The target is R-phycoerythrin subunit beta (cpeB) from Prochlorococcus marinus subsp. pastoris.

Target sequence: MTVSKSNQILSNDRDLENISNKNIEDIKEFINTANSRLDAIDSITNNSHAIAADAVTAMICENQDSVNTKISLDTTNKMSVCLRDGEIILRIVSYLLISDDESVLSKNCLKDLKNTYLALGVPLKNAIRVFELMRDATISDLKSTVNSMKGEKEFLSDLISNTEFQFERIINLLR

Starting nanobody, numbered sequentially: QLQLVESGGGLVQPGGSLRLSCEASGFTFSSYSMGWYRQAPGKQRELVAFISTGGSTNYADSVKGRFTISRDNAKNTVYLQMNSLRPEDTAIYYCATYTWEGYTLFDYWGKGTPVTVSS

The predicted pose of the binder on its target:
């Protein structure tokens, strides 16, 4: 949600001497919603290591047909790149949920992500699965955080849709 | 120092139920993903069920709809509820956890609890 709604409310009242209590309440509600939305998004950043680590671990467990007491060191080293990058991606998604500044995707060299993973020997199918698991866990974290808040929760649907959109864009870089 | 102790295995008739428990000590249980694995004689160990720190679950196709993994962080315990048991579920069942130290993944395993499904 941008500041355009608050600007529209104020610009529709060309004479500021006539600002109504309804306009003031609309501004207060906008600010309260923004604060609640920021708190939900901040939870993603605070949980970013756990979200990324769980996703990598889950992908490793899903895709080994004969999972045993050993996880290959070579596989672990290759997928640890996804752990570090997953934490970065979660911070980028958090930023995109707050703003529409898509230049962060270019500045963080995400457009070269596929070629970087190919050069490092990271299997693209496994990396895609990690980011899908991170998307799902992020949505679950947003739901949990918002459900613990008082007040109106209409912004949750928008947060989920935006989160799915941002993750799909990032995942498509690997496709 | 990290220890995982399974219990609840035993002999059960086909169609019966068992509940396995895995009690963890020596670490902050809520910070670790947990898994149940099984190994029948002469076969490779296979993943049965997995539960993340956030509570997300995954199951092997062979047990979907019959087994349920859950965790109780207050008791440092992960459970495997096994319903509609079949003779092919006969195995030693292990619980496991994985930890990241830097960029290295370490695995920890219990000693296992045997489950036998037979008449």
């Amino acid at each position: 949600m941008t500041v355009s709604k608050s600007n529209q409310i104020l610009s529709n009242d060309r004479d500021l001497e006539n600002i109504s209590n309804k306009n003031i309440e609309d501004i207060k509600e906008f600010i309260n919603t923004a604060n609640s939305r920021l708190d939900a998004i901040d939870s993603i950043t605070n949980n970013s290591h756990a979200i990324a680590a769980d996703a990598v671990t889950a992908m490793i467990c899903e895709n080994q047909d004969s999972v045993n007491t050993k996880i290959s060191l070579d596989t672990t080293n290759k997928m640890s790149v996804c752990l570090r990058d997953g934490e970065i991606i979660l911070r980028i998604v958090s930023y995109l949920l707050i703003s529409d500044d898509e230049s962060v995707l270019s500045k963080n060299c995400l457009k070269d992500l596929k070629n970087t993973y190919l050069a490092l020997g990271v299997p693209l199918k496994n990396a895609i699965r990690v980011f899908e698991l991170m998307r799902d866990a992020t949505i679950s974290d947003l739901k949990s955080t918002v459900n613990s808040m008082k007040g109106e929760k209409e912004f949750l649907s928008d947060l989920i849709s935006n989160t799915e959109f941002q993750f799909e864009r990032i995942i498509n870089l690997l496709r | 120092q990290l220890q995982l102790v399974e219990s609840g295995g035993g002999l059960v008739q086909p169609g019966g139920s068992l509940r396995l428990s895995c009690e963890a000590s020596g670490f902050t249980f809520s910070s670790y993903s947990m898994g149940w694995y099984r190994q029948a004689p002469g076969k490779q160990r296979e993943l049965v069920a997995f539960i993340s720190t956030g509570g997300s679950t995954n199951y092997a196709d062979s047990v979907k709809g019959r087994f349920t993994i859950s965790r109780d962080n207050a008791k440092n315990t992960v459970y495997l509820q096994m319903n509609s048991l079949r003779p092919e579920d006969t195995a030693i069942y292990y619980c496991a956890t994985y930890t990241w130290e830097g960029y290295t993944l370490f695995d920890y395993w219990g000693k296992g609890t045997p489950v036998t499904v037979s008449s």

All structures and binding effects here are computed predictions, not laboratory measurements.

What do Y103N and L105Q do in the binder's CDR3? The starting design has no reliable pose, so neither old residue has known contacts. Predicted binding stays equally poor. The smaller, polar side chains leave the pose unsettled, and both swaps are dropped.

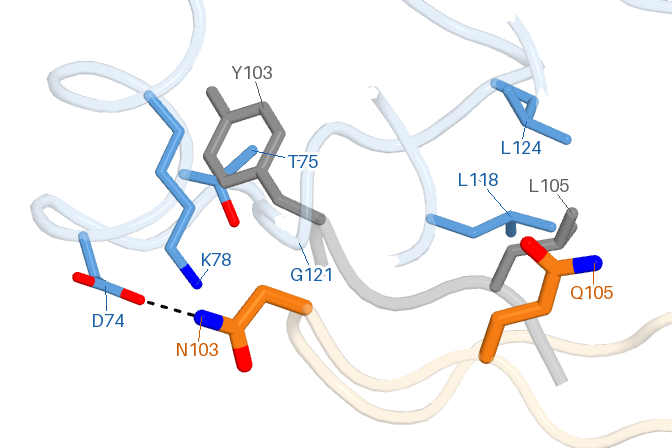
Y103N and L105Q near target Asp74, Lys78 and Leu118, with the old binder overlaid on the new pose, old side chains gray, new ones orange and target residues blue. Dashes in these pictures mark polar contacts in a single prediction; only those that persist from model to model count as bonds in the text.

What about S56L in CDR2, where the serine likewise has no known partner? Predicted binding is much stronger, and this mutant becomes the parent sequence. Leu56 makes no consistent target contact, so the contacts do not explain the gain.

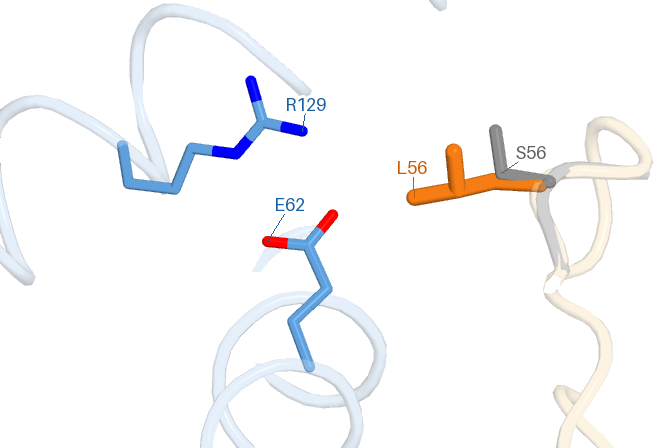
S56L in overlay, with target Glu62 and Arg129.

How do S33T, F50M and L56S fare together? Ser33 in CDR1 grazes target Thr57, Phe50 in CDR2 rests on target Cys61, and Leu56 has no steady partner. The result is a large predicted loss. The binder no longer settles into a pose, though no single swap can be blamed.

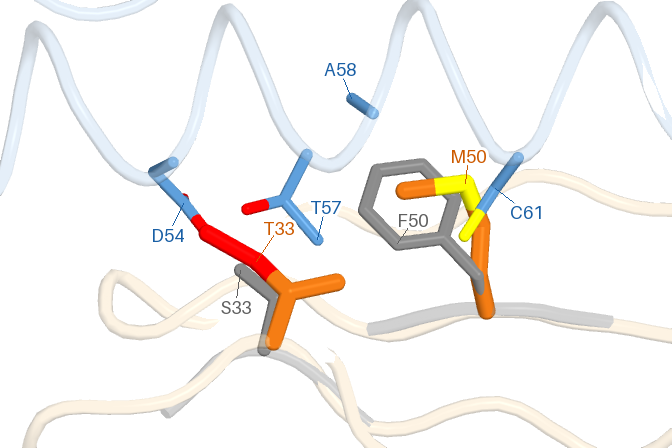
F50M and S33T in overlay, with target Asp54, Thr57 and Cys61.

What if S33T and L56S come with D107E in CDR3 instead? Of the old residues, only Ser33 has a contact, its light touch on target Thr57. Predicted binding is about the same, so the parent sequence stays. Thr33 hydrogen-bonds to target Asp54, Ser56 skims target Glu62, Arg129 and Leu133, and Glu107 finds no partner. Binder Trp100 loses target Met79, so gains and losses may cancel.

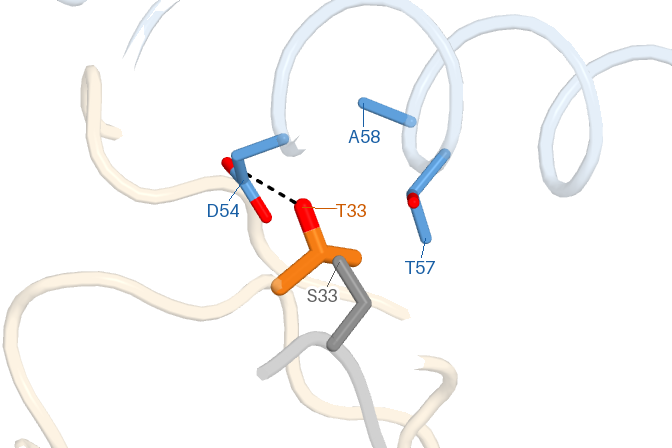
S33T beside target Asp54, Thr57 and Ala58.

What does S33T do alone, replacing the serine that grazes target Thr57? The modelled interaction gets stronger, and the swap is kept. Thr33 hydrogen-bonds to target Asp54 and sits against Thr57, probably because threonine offers both a hydroxyl and a methyl group for packing.

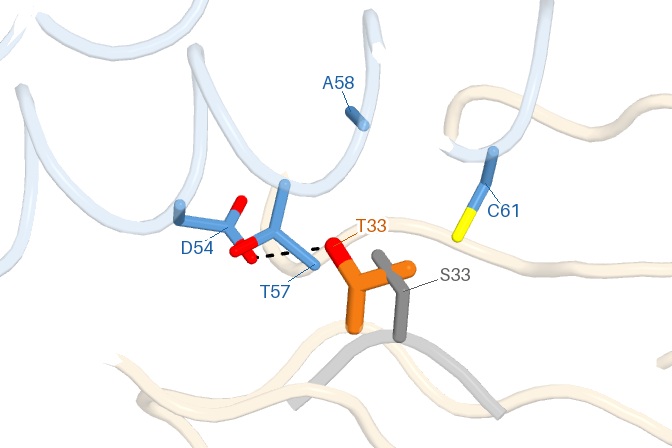
S33T with target Asp54, Thr57 and Cys61.

How does this parent sequence take L56S with D107Q? Leu56 now brushes target Glu62, Arg129 and Leu133, while Asp107 has no regular contact. By the model, the mutant is far less likely to bind. Ser56 loses those touches, Gln107 just reaches target Thr69, and binder Tyr98 loses its hydrogen bond to that residue's backbone. Either swap could be responsible.

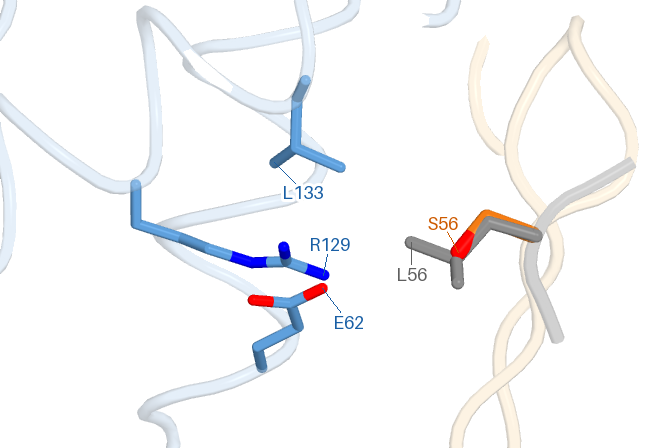
L56S beside target Glu62, Arg129 and Leu133.

And if L56S is paired with G35A in CDR1? Gly35 has no steady partner, and Leu56 has the same light contacts. Predicted binding is much weaker. Neither new residue engages the target, and binder Tyr37 loses its hydrogen bond to target Gln64. The recurring losses with L56S suggest that leucine helps hold the pose.

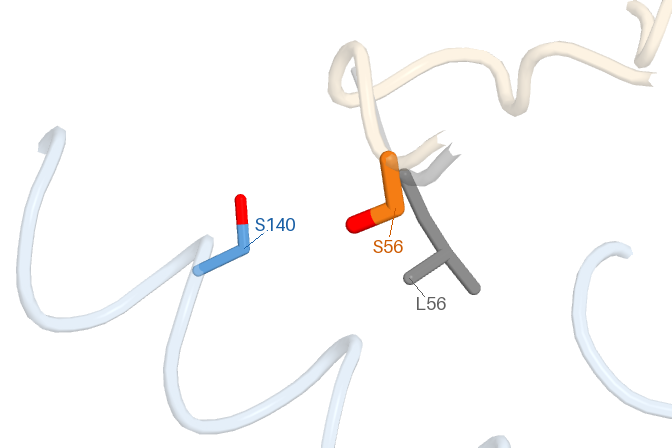
L56S in overlay, with target Ser140.

What follows from S52V and G54R in CDR2, plus T97A in CDR3? Ser52 lightly touches target Asp54 and Ala58, Gly54 grazes target Ser140, and Thr97 has no lasting contact. This set is expected to help, and all three swaps carry forward. Val52 rests against target Asp54. Arg54 lies along target Asn47 and Ala50, forms a salt bridge with Asp141, and hydrogen-bonds through its backbone to Asp54. Ala97 remains out of contact. Arginine's reach and positive charge plausibly suit this acidic patch, but its contribution is not isolated.

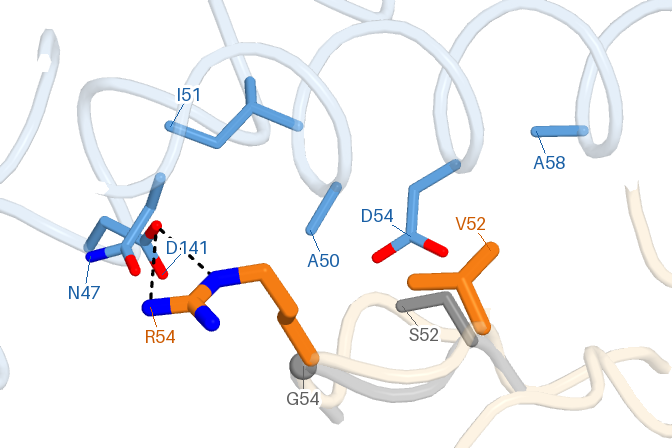
G54R and S52V in overlay, with target Asn47, Ala50, Asp54 and Asp141.

What comes of G35A with V52T? Gly35 is still unengaged, and Val52 leans on target Asp54. The modelled interaction hardly changes, and neither swap is kept. Ala35 grazes target Cys61, and Thr52 adds a hydrogen bond to target Asp54. Binder Asn58 loses its bond to target Glu62, which may offset this.

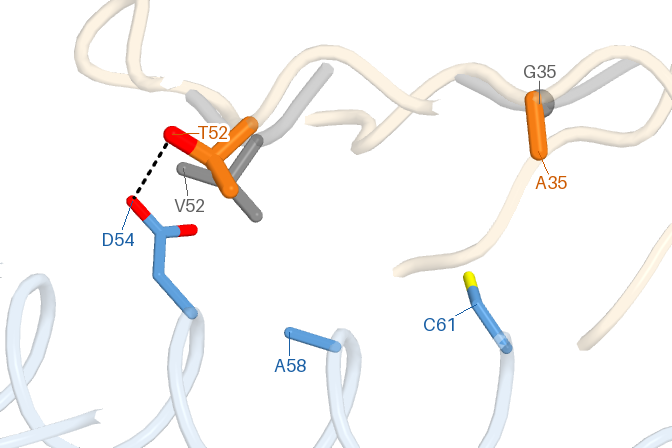
V52T and G35A with target Asp54, Ala58 and Cys61.

What happens with R54G, L56S and A97T? Arg54 spans target Asn47, Ala50, Asp54 and Asp141, Leu56 brushes target Leu133, and Ala97 has no partner. A large predicted loss follows. Gly54 only skims target Asp54 and Ser140, while Ser56 and Thr97 make no steady contact. Losing the salt bridge and the leucine may both matter.

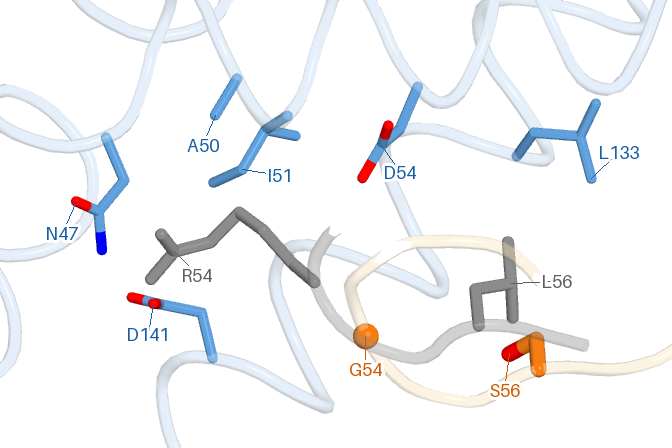
R54G and L56S with target Asn47, Asp54, Leu133 and Asp141.

Where do F50W, V52T and D107E lead? Phe50 covers target Ala58, Cys61 and Glu62, Val52 meets target Asp54, and Asp107 now lies against target Lys70 and Ile71. Predicted binding is essentially unchanged, so the parent sequence stands. Trp50 adds target Leu133 and a hydrogen bond to Glu62, and Thr52 packs as valine did. Glu107 bonds to the backbone of target Ile71 but gives up Lys70. Losses elsewhere, including binder Leu105 against target Ile60, may balance the additions.

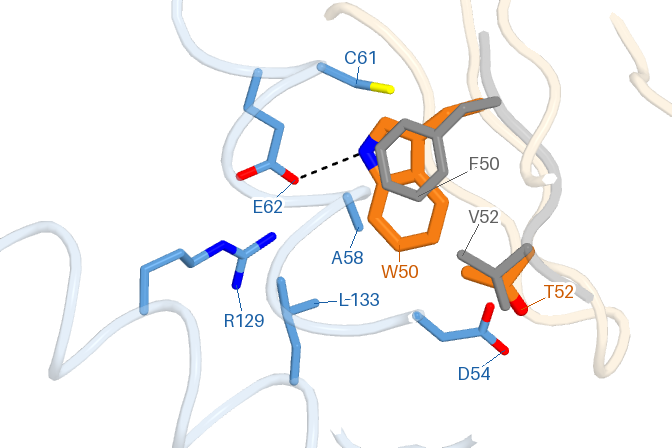
F50W and V52T with target Asp54, Cys61, Glu62 and Leu133.

What do V52T and D107E do without F50W, starting from the same contacts with target Asp54, Lys70 and Ile71? The model again predicts little change, and the pair is set aside. Thr52 gains a hydrogen bond to target Asp54, and Glu107 one to the backbone of target Ile71. Such bonds may do little more than replace bonds to water.

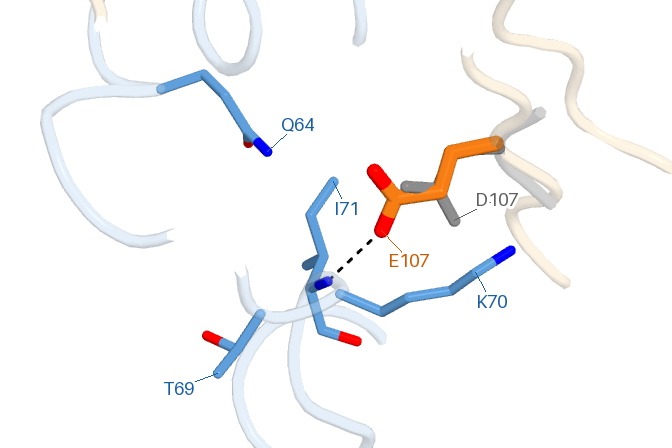
D107E beside target Gln64, Thr69, Lys70 and Ile71.

And F50W alone, where phenylalanine covers target Ala58, Cys61 and Glu62? It brings a predicted gain and joins the parent sequence. Trp50 retains that packing, reaches target Leu133 and hydrogen-bonds to Glu62, while binder Leu56 settles against target Ala137. The larger ring and its NH donor probably suit this partly nonpolar, partly acidic surface, although no net benefit appears alongside V52T and D107E.

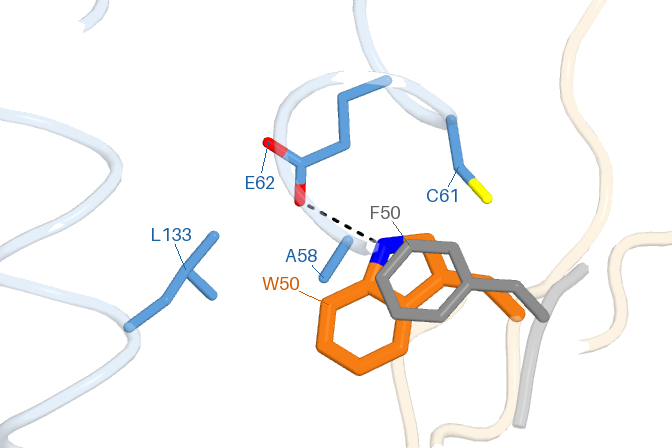
F50W with target Ala58, Cys61, Glu62 and Leu133.

What is the effect of W50M, V52R and W100L? Trp50 holds the contacts just described, Val52 rests on target Asp54, and Trp100 in CDR3 spreads across target Ala53, Val56, Thr76, Met79, Ser80 and Leu83. The combination is expected to hurt and is not kept. Met50 loses target Leu133 and the Glu62 hydrogen bond, and Leu100 reaches only target Ala53, Val56 and Thr57. Arg52 gains a salt bridge with target Asp54, apparently too little to make up for the missing aromatic rings.

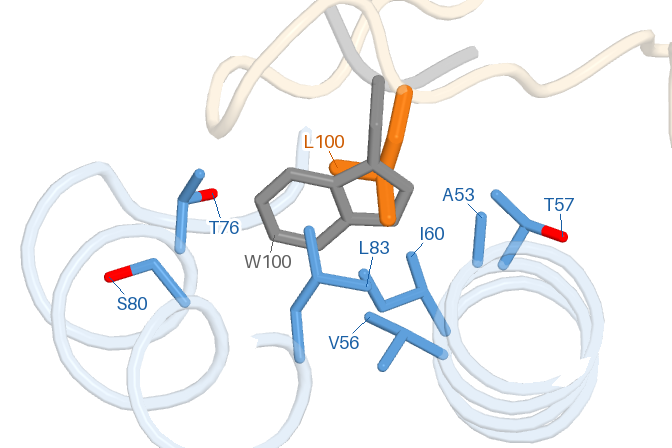
W100L with target Ala53, Val56, Thr76, Ser80 and Leu83.

The best design carries S33T, F50W, S52V, G54R, L56 from the S56L swap, and T97A. Its predicted binding is far stronger than that of the starting design, with a confidently modelled interface.

Final sequence: QLQLVESGGGLVQPGGSLRLSCEASGFTFSSYTMGWYRQAPGKQRELVAWIVTRGLTNYADSVKGRFTISRDNAKNTVYLQMNSLRPEDTAIYYCAAYTWEGYTLFDYWGKGTPVTVSS

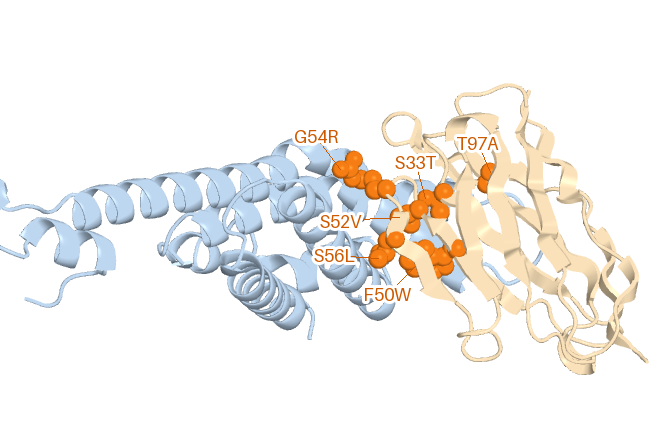
The whole final complex, with the target pale blue, the binder pale orange and side chains that differ from the start as orange spheres.

Against this target, the predictions favor a CDR2 that combines bulk with partners for acidic residues: Trp50 at target Glu62 and Leu133, Arg54 at target Asp141, and nonpolar Leu56 against target Asp136 and Ala137. Small branched side chains suit binder positions 33 and 52, near target Thr57 and Asp54, with threonine preferred to serine at 33.

In CDR3, aromatic Tyr98, Trp100 and Tyr103 cover the target's helices, supported by Leu105. Binder Asp107 and framework Tyr37, Arg45, Tyr94 and Trp109 meet the target loop from Gln64 to Ile71.

The predictions argue against shrinking binder Leu56, Arg54, Trp50 or Trp100, although the evidence for Arg54 and Trp100 comes only from combined swaps. They also give little reason to add hydrogen bonds at binder positions 52 and 107 for their own sake.